The surface covered by the nanobody comprised a β-strand with an exposed backbone edge, the loops at its ends and a neighboring helix, all on an HTH LytTR-type domain-containing protein from Echinicola. All structures and outcomes here were predicted by computation, and experiments might show otherwise.

Target sequence: MKYLFLKNETEAANIPMDTILSLEVKDYYLSCHTVCGRDFSCSRVLNEIEGELPAHFVRINRNTIVNLRKVQLVNFKERTVYMNENLAYQMAIRRMKTIRNAINEYESDRHDFGR

Starting nanobody: QVQLQESGGGLVAAGGSLRLSCAASGNISSIAYMGWYRQAPGKERELVASITIFGRTNYADSVKGRFTISRDNAKNTVYLAMASLKPEDTAVYYCAASTFYRFGGEAYFSDFYDYWGQGTQVTVSS

Predicted complex (target, then binder):
Amino acid sequence: MKYLFLKNETEAANIPMDTILSLEVKDYYLSCHTVCGRDFSCSRVLNEIEGELPAHFVRINRNTIVNLRKVQLVNFKERTVYMNENLAYQMAIRRMKTIRNAINEYESDRHDFGR
Amino acid sequence: QVQLQESGGGLVAAGGSLRLSCAASGNISSIAYMGWYRQAPGKERELVASITIFGRTNYADSVKGRFTISRDNAKNTVYLAMASLKPEDTAVYYCAASTFYRFGGEAYFSDFYDYWGQGTQVTVSS
């Protein structure tokens, strides 16, 4: 399955996972941010959605999951993940080791498969 | 917050070999990759080689096949093995570290180095 199904009180969408930049909890709602700039908001819990996502989606703090395929840059000193020039997130200090390990696994898998 | 200490420079005859070392200390968990730059008299500083914390490497065209960058994770040390040295390789060699990791499949060539060593002289006699 390469789609994430989300619904709210007014809409339902199958969102292609390779268009997803990030998933963020904001003002009590989960927002799915996509490359085209359209967001899908719903009341789902981030922990539940995390289990539906492939390994290249990484939880970087209590409110945010990022798609490593869409990350441009990580500043480890400032603990910042840049999805693009207008979208960035702070990594939680306690998750730094886990995040570095996840990036390592992602880079190894890409290298091994994507010759 | 990161300190870099180079060693291994010196005088060597053309065709010879040297190994430079760069030991990192301090807040080493913030380092995304390390590299070697060199500056010859009257020239601008140029990238020689870089290595990410995950082992991906990049080399300047002028040193490909002659130089090898490597990493000892246990010692937080990066090495530059230099073989088939030429007088043109004469320069001050600087160790540098960056806290920025760029995704993209290739070893990242970056101008964003946050920390620099004091440099070590390499002189190749003809």

Numbering is sequential along each chain, not by an antibody scheme. At the start, the binder's CDR3 residues Thr99, Tyr101 and Phe103 paired backbone to backbone with target Phe76, Val74 and Gln72, respectively. CDR2 met the helix through binder Phe54 and Arg56, while CDR1 lay against target Phe76 and Lys77.

The first step, F103P in CDR3, ranked lower than the starting design. Phe103 had rested among target Leu68, Val71, Val74, Ile103 and Tyr106. The variant had no reliable pose, but proline lacks the backbone NH used in strand pairing, a plausible liability here.

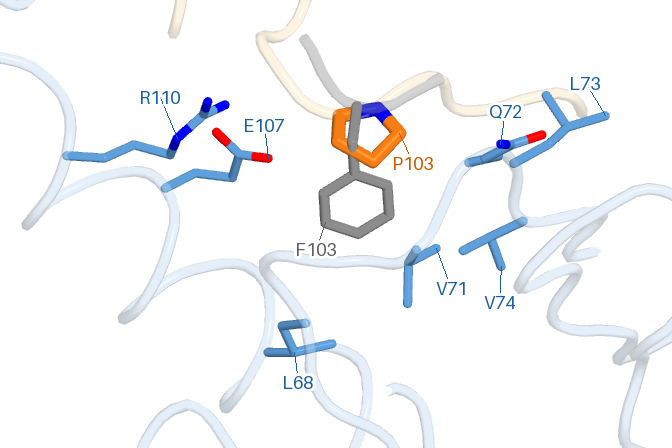
F103P, with the old side chain gray, the new one orange and target residues, including Val71, Gln72 and Val74, blue. Each close-up shows one of several predicted models, with close polar atoms joined by dashes; the text counts only contacts that most of the models share.

Pairing F54Y in CDR2 with Y115R in CDR3 was predicted to weaken binding greatly. Phe54 had contacted target Ile103 and Asn104, whereas Tyr115 only grazed target Lys77. The variant could not be placed confidently, and neither mutation could be blamed alone.

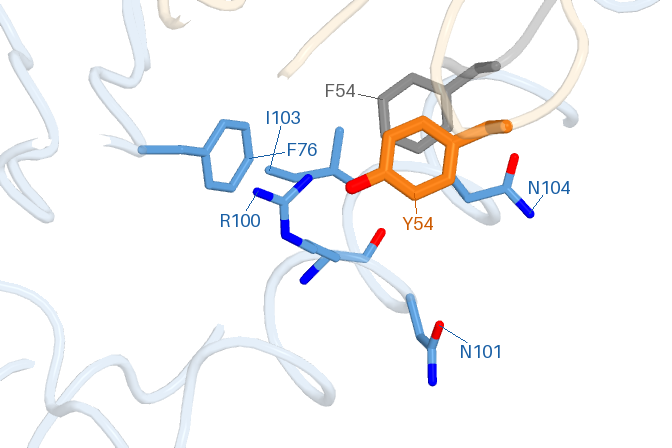
F54Y beside target Arg100, Ile103 and Asn104.

F103Y was computed to be unfavorable. No dependable pose emerged, though the added hydroxyl may have been hard to accommodate in the largely nonpolar patch that held the binder's phenylalanine.

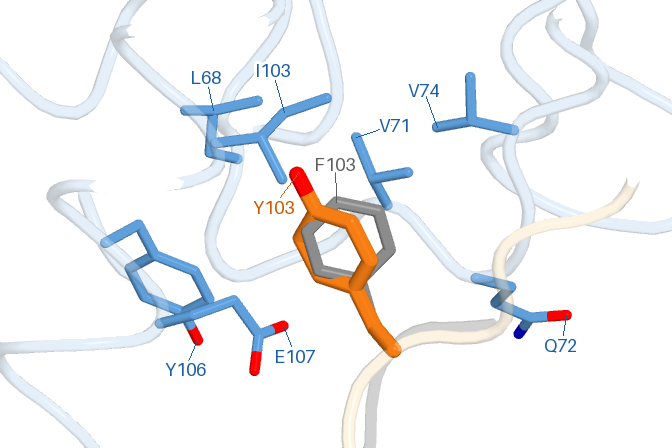
F103Y with target Leu68, Val71, Val74 and Tyr106.

F103L ranked higher than the start and became the running best. Leucine kept the backbone bond to target Gln72 and packed against a smaller patch, Val71 and Tyr106. Elsewhere, binder Ile53 gained contact with target Phe76, and binder Phe54 with target Arg100. The smaller hydrophobic side chain may have let CDR2 settle closer.

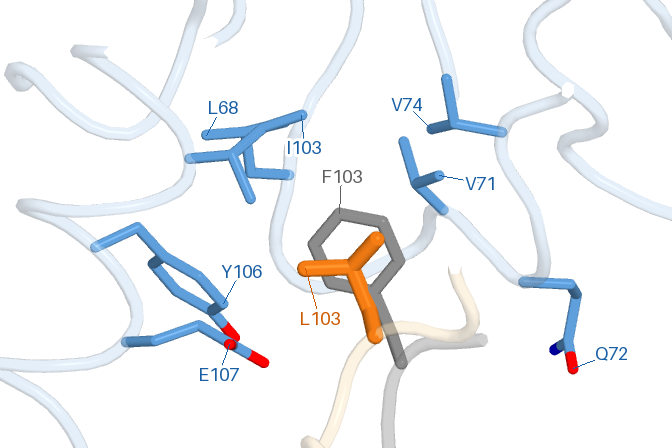
F103L among target Val71, Gln72 and Tyr106.

For L103K, the predicted effect was strongly negative. Leucine's fit against target Val71 and Tyr106 gave way to an uncertain pose, probably because burying a charge there was costly.

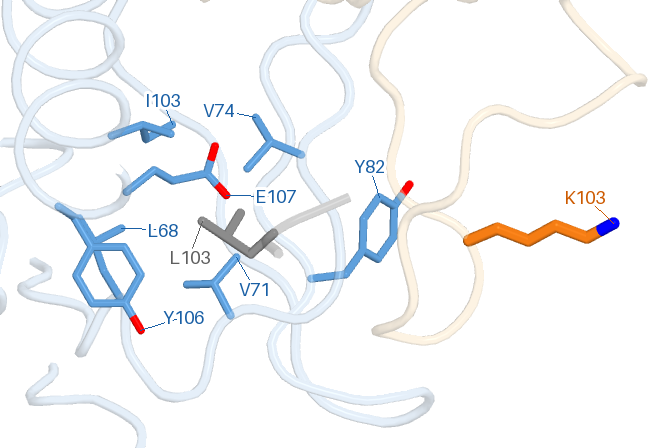
L103K laid onto the earlier pose, near target Val71, Tyr106 and Glu107.

The next step combined T99V and F112W in CDR3 and ranked far lower. Thr99 had bonded to the backbone of target Phe76 and leaned on Lys77, while binder Phe112 had no consistent target contact. Without a trustworthy pose, the lost hydroxyl and the larger ring both remained possible causes.

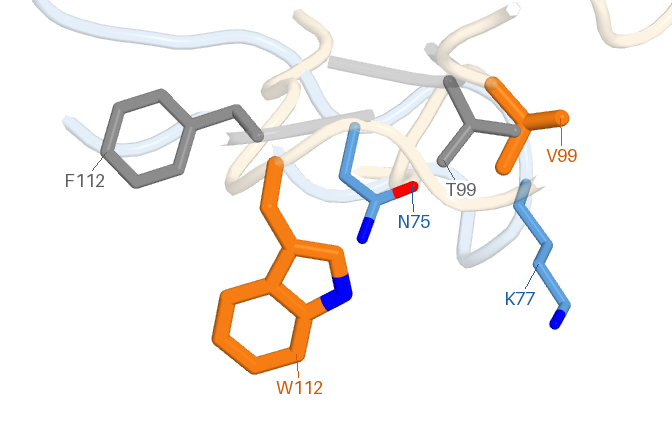
T99V and F112W laid onto the earlier pose, with target Asn75 and Lys77.

A107P in CDR3 was predicted to strengthen binding and joined F103L in the running best. Neither alanine nor proline touched the target steadily, so contacts did not explain the gain. Proline may have stiffened the loop in a useful shape.

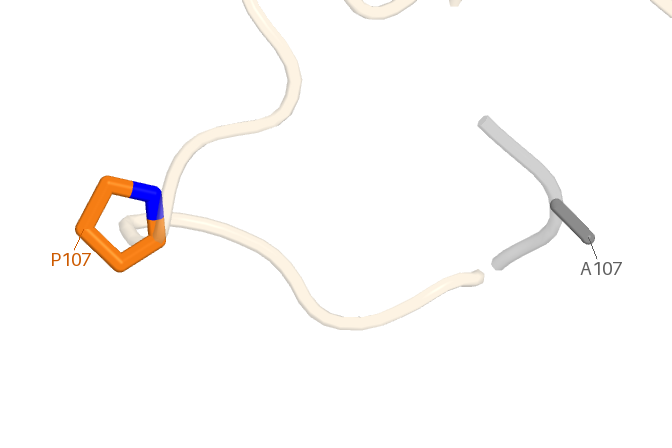
A107P, with the old binder laid onto the new pose and no target residue close enough to draw.

The reversal L103F was computed to be strongly unfavorable. The ring retained the backbone bond to target Gln72 and touched more of the target than leucine had, including Val74 and Ile103. Broader contact thus did not mean a better design; perhaps the bulk strained the fit of the loop.

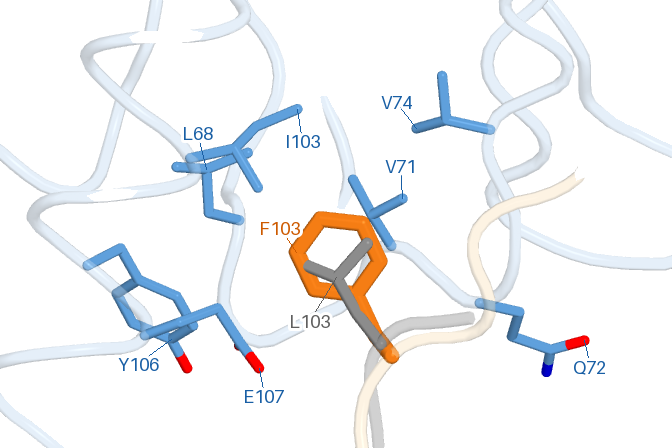
L103F among target Val71, Val74, Ile103 and Tyr106.

I53F in CDR2 ranked far below the running best. Isoleucine had sat against target Phe76, and the variant lacked a convincing pose, suggesting too little room for a ring.

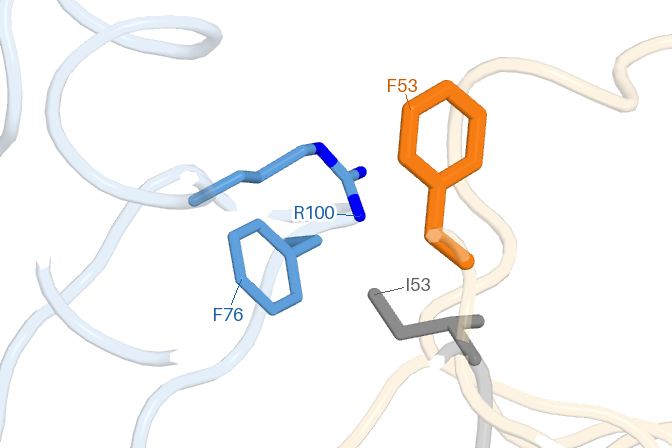
I53F next to target Phe76 and Arg100.

With Y108K in CDR3, the predicted effect was negative. Neither residue made lasting contact with the target, leaving the result unexplained, although tyrosine might have supported the loop's own fold.

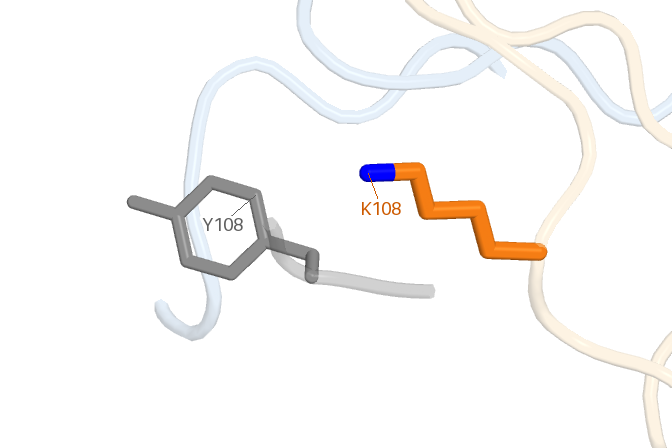
Y108K, with the old binder laid onto the new pose and no target residue within drawing range.

F54L was predicted to weaken binding substantially. The binder's ring had spanned target Arg100, Ile103 and Asn104, but leucine reached only Asn104. A new backbone hydrogen bond from binder Ile31 to target Arg100 apparently did not compensate.

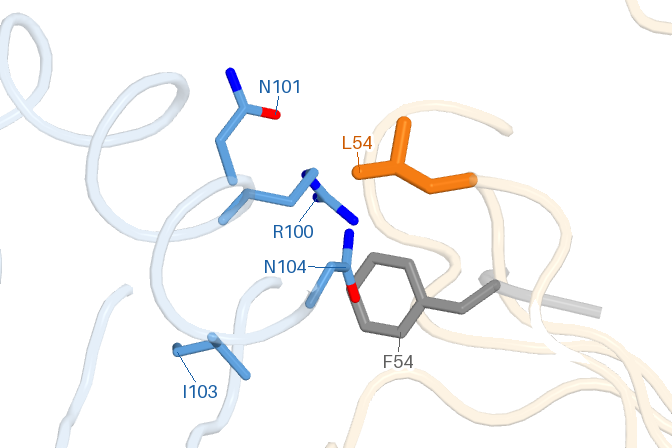
F54L facing target Arg100, Ile103 and Asn104.

F54T ranked far lower as well. Threonine likewise kept only target Asn104, although binder Arg56 gained a salt bridge to target Glu107. Together, these two steps suggested that this stretch of helix favored a broad, nonpolar ring.

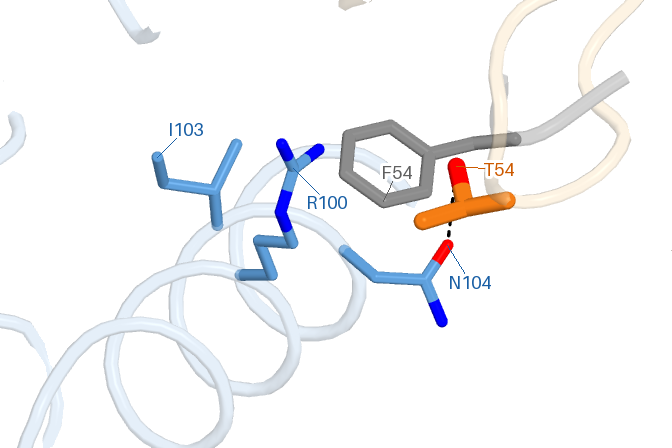
F54T alongside target Arg100, Ile103 and Asn104.

S30D in CDR1 and T99S in CDR3 were together computed to be favorable, and both entered the running best. Each position still touched target Lys77, and Ser99 kept the backbone bond to target Phe76. New hydrogen bonds linked the backbone of binder Leu103 to target Arg110, and that of binder Gly104 to the backbone of target Gln72. Aspartate may have complemented the lysine's charge, and serine may have eased strand pairing, but their contributions were not separated.

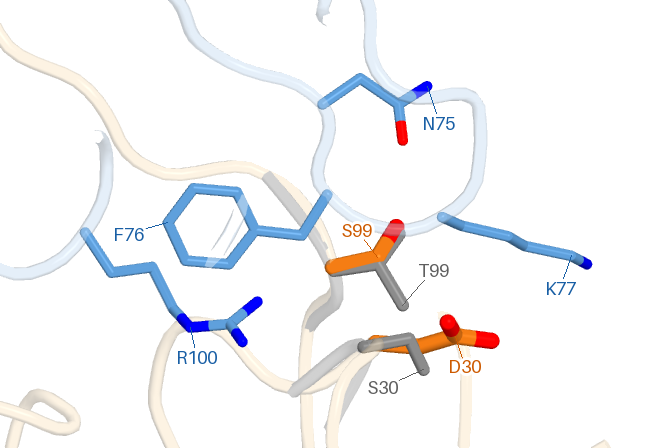
S30D and T99S with target Asn75, Phe76, Lys77 and Arg100.

L103E had a strongly negative predicted effect. By then leucine lay against target Val71, Tyr106 and Glu107. The variant could not be positioned reliably; a carboxylate would probably suffer both from burial and from repulsion by that target glutamate.

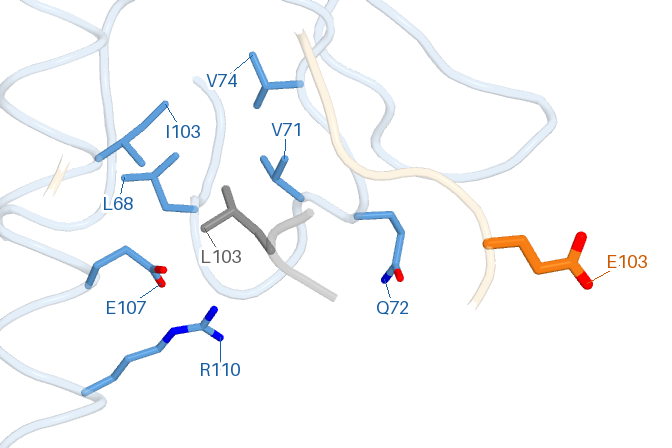
L103E laid onto the earlier pose, near target Val71, Glu107 and Arg110.

I53V ranked about level with the running best and was not carried forward. Valine only brushed target Phe76 and Arg100, so isoleucine's firmer contact with Phe76 seemed to contribute little.

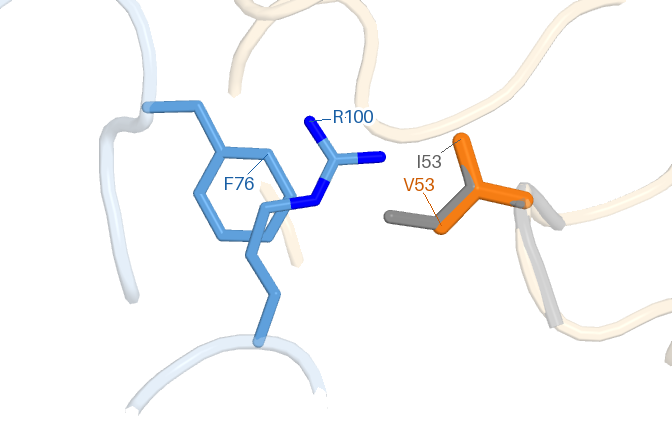
I53V near target Phe76 and Arg100.

S99G was predicted to weaken binding sharply. Glycine preserved the backbone bond to target Phe76 but no longer touched Lys77. Binder Leu103 also lost its bond to target Gln72 and its contact with Glu107, and binder Arg56 stopped packing against target His111. Extra flexibility may have loosened the interface well beyond the mutation.

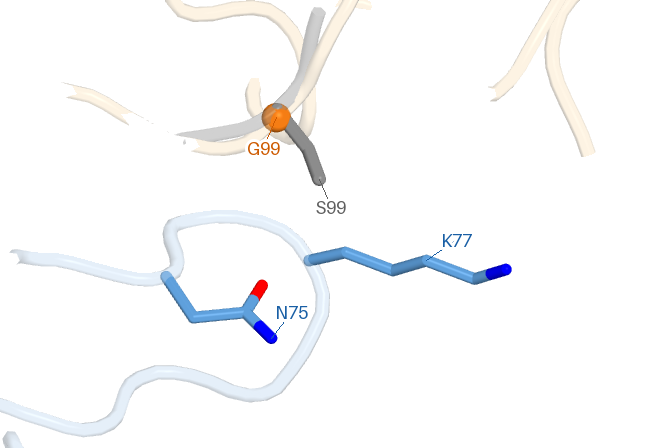
S99G beside target Asn75 and Lys77.

The best design overall carried S30D, T99S, F103L and A107P. It ranked far higher than the start, and its interface was predicted with confidence.

Final nanobody: QVQLQESGGGLVAAGGSLRLSCAASGNISDIAYMGWYRQAPGKERELVASITIFGRTNYADSVKGRFTISRDNAKNTVYLAMASLKPEDTAVYYCAASSFYRLGGEPYFSDFYDYWGQGTQVTVSS

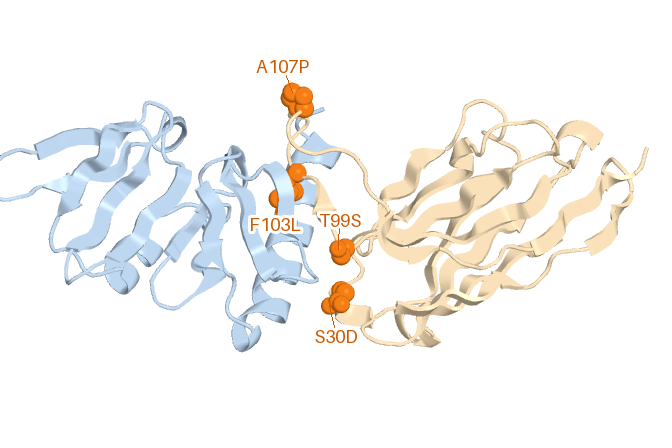
The whole final complex, with the target pale blue, the binder pale orange and side chains that differ from the start as orange spheres.

The predictions favored a binder whose CDR3 paired with the target strand from Gln72 to Phe76, through the backbones of binder Ser99, Tyr101, Leu103 and Gly104. Aromatic residues, never varied here, accompanied that pairing: binder Phe100 and Phe109 covered target Leu73, while binder Tyr101 lay against target Phe76 and Ile103 and hydrogen-bonded to Glu107.

Among the binder positions varied, the predictions favored a medium-sized aliphatic side chain, leucine, at 103, phenylalanine against the helix at 54, and isoleucine or valine at 53. They also favored proline at 107 and tyrosine over lysine at 108, both out of steady contact, and the combination of Asp30 and Ser99 beside target Lys77. They argued against a charge, an aromatic ring or proline at 103, smaller side chains at 54, a bulky ring at 53 and glycine at 99.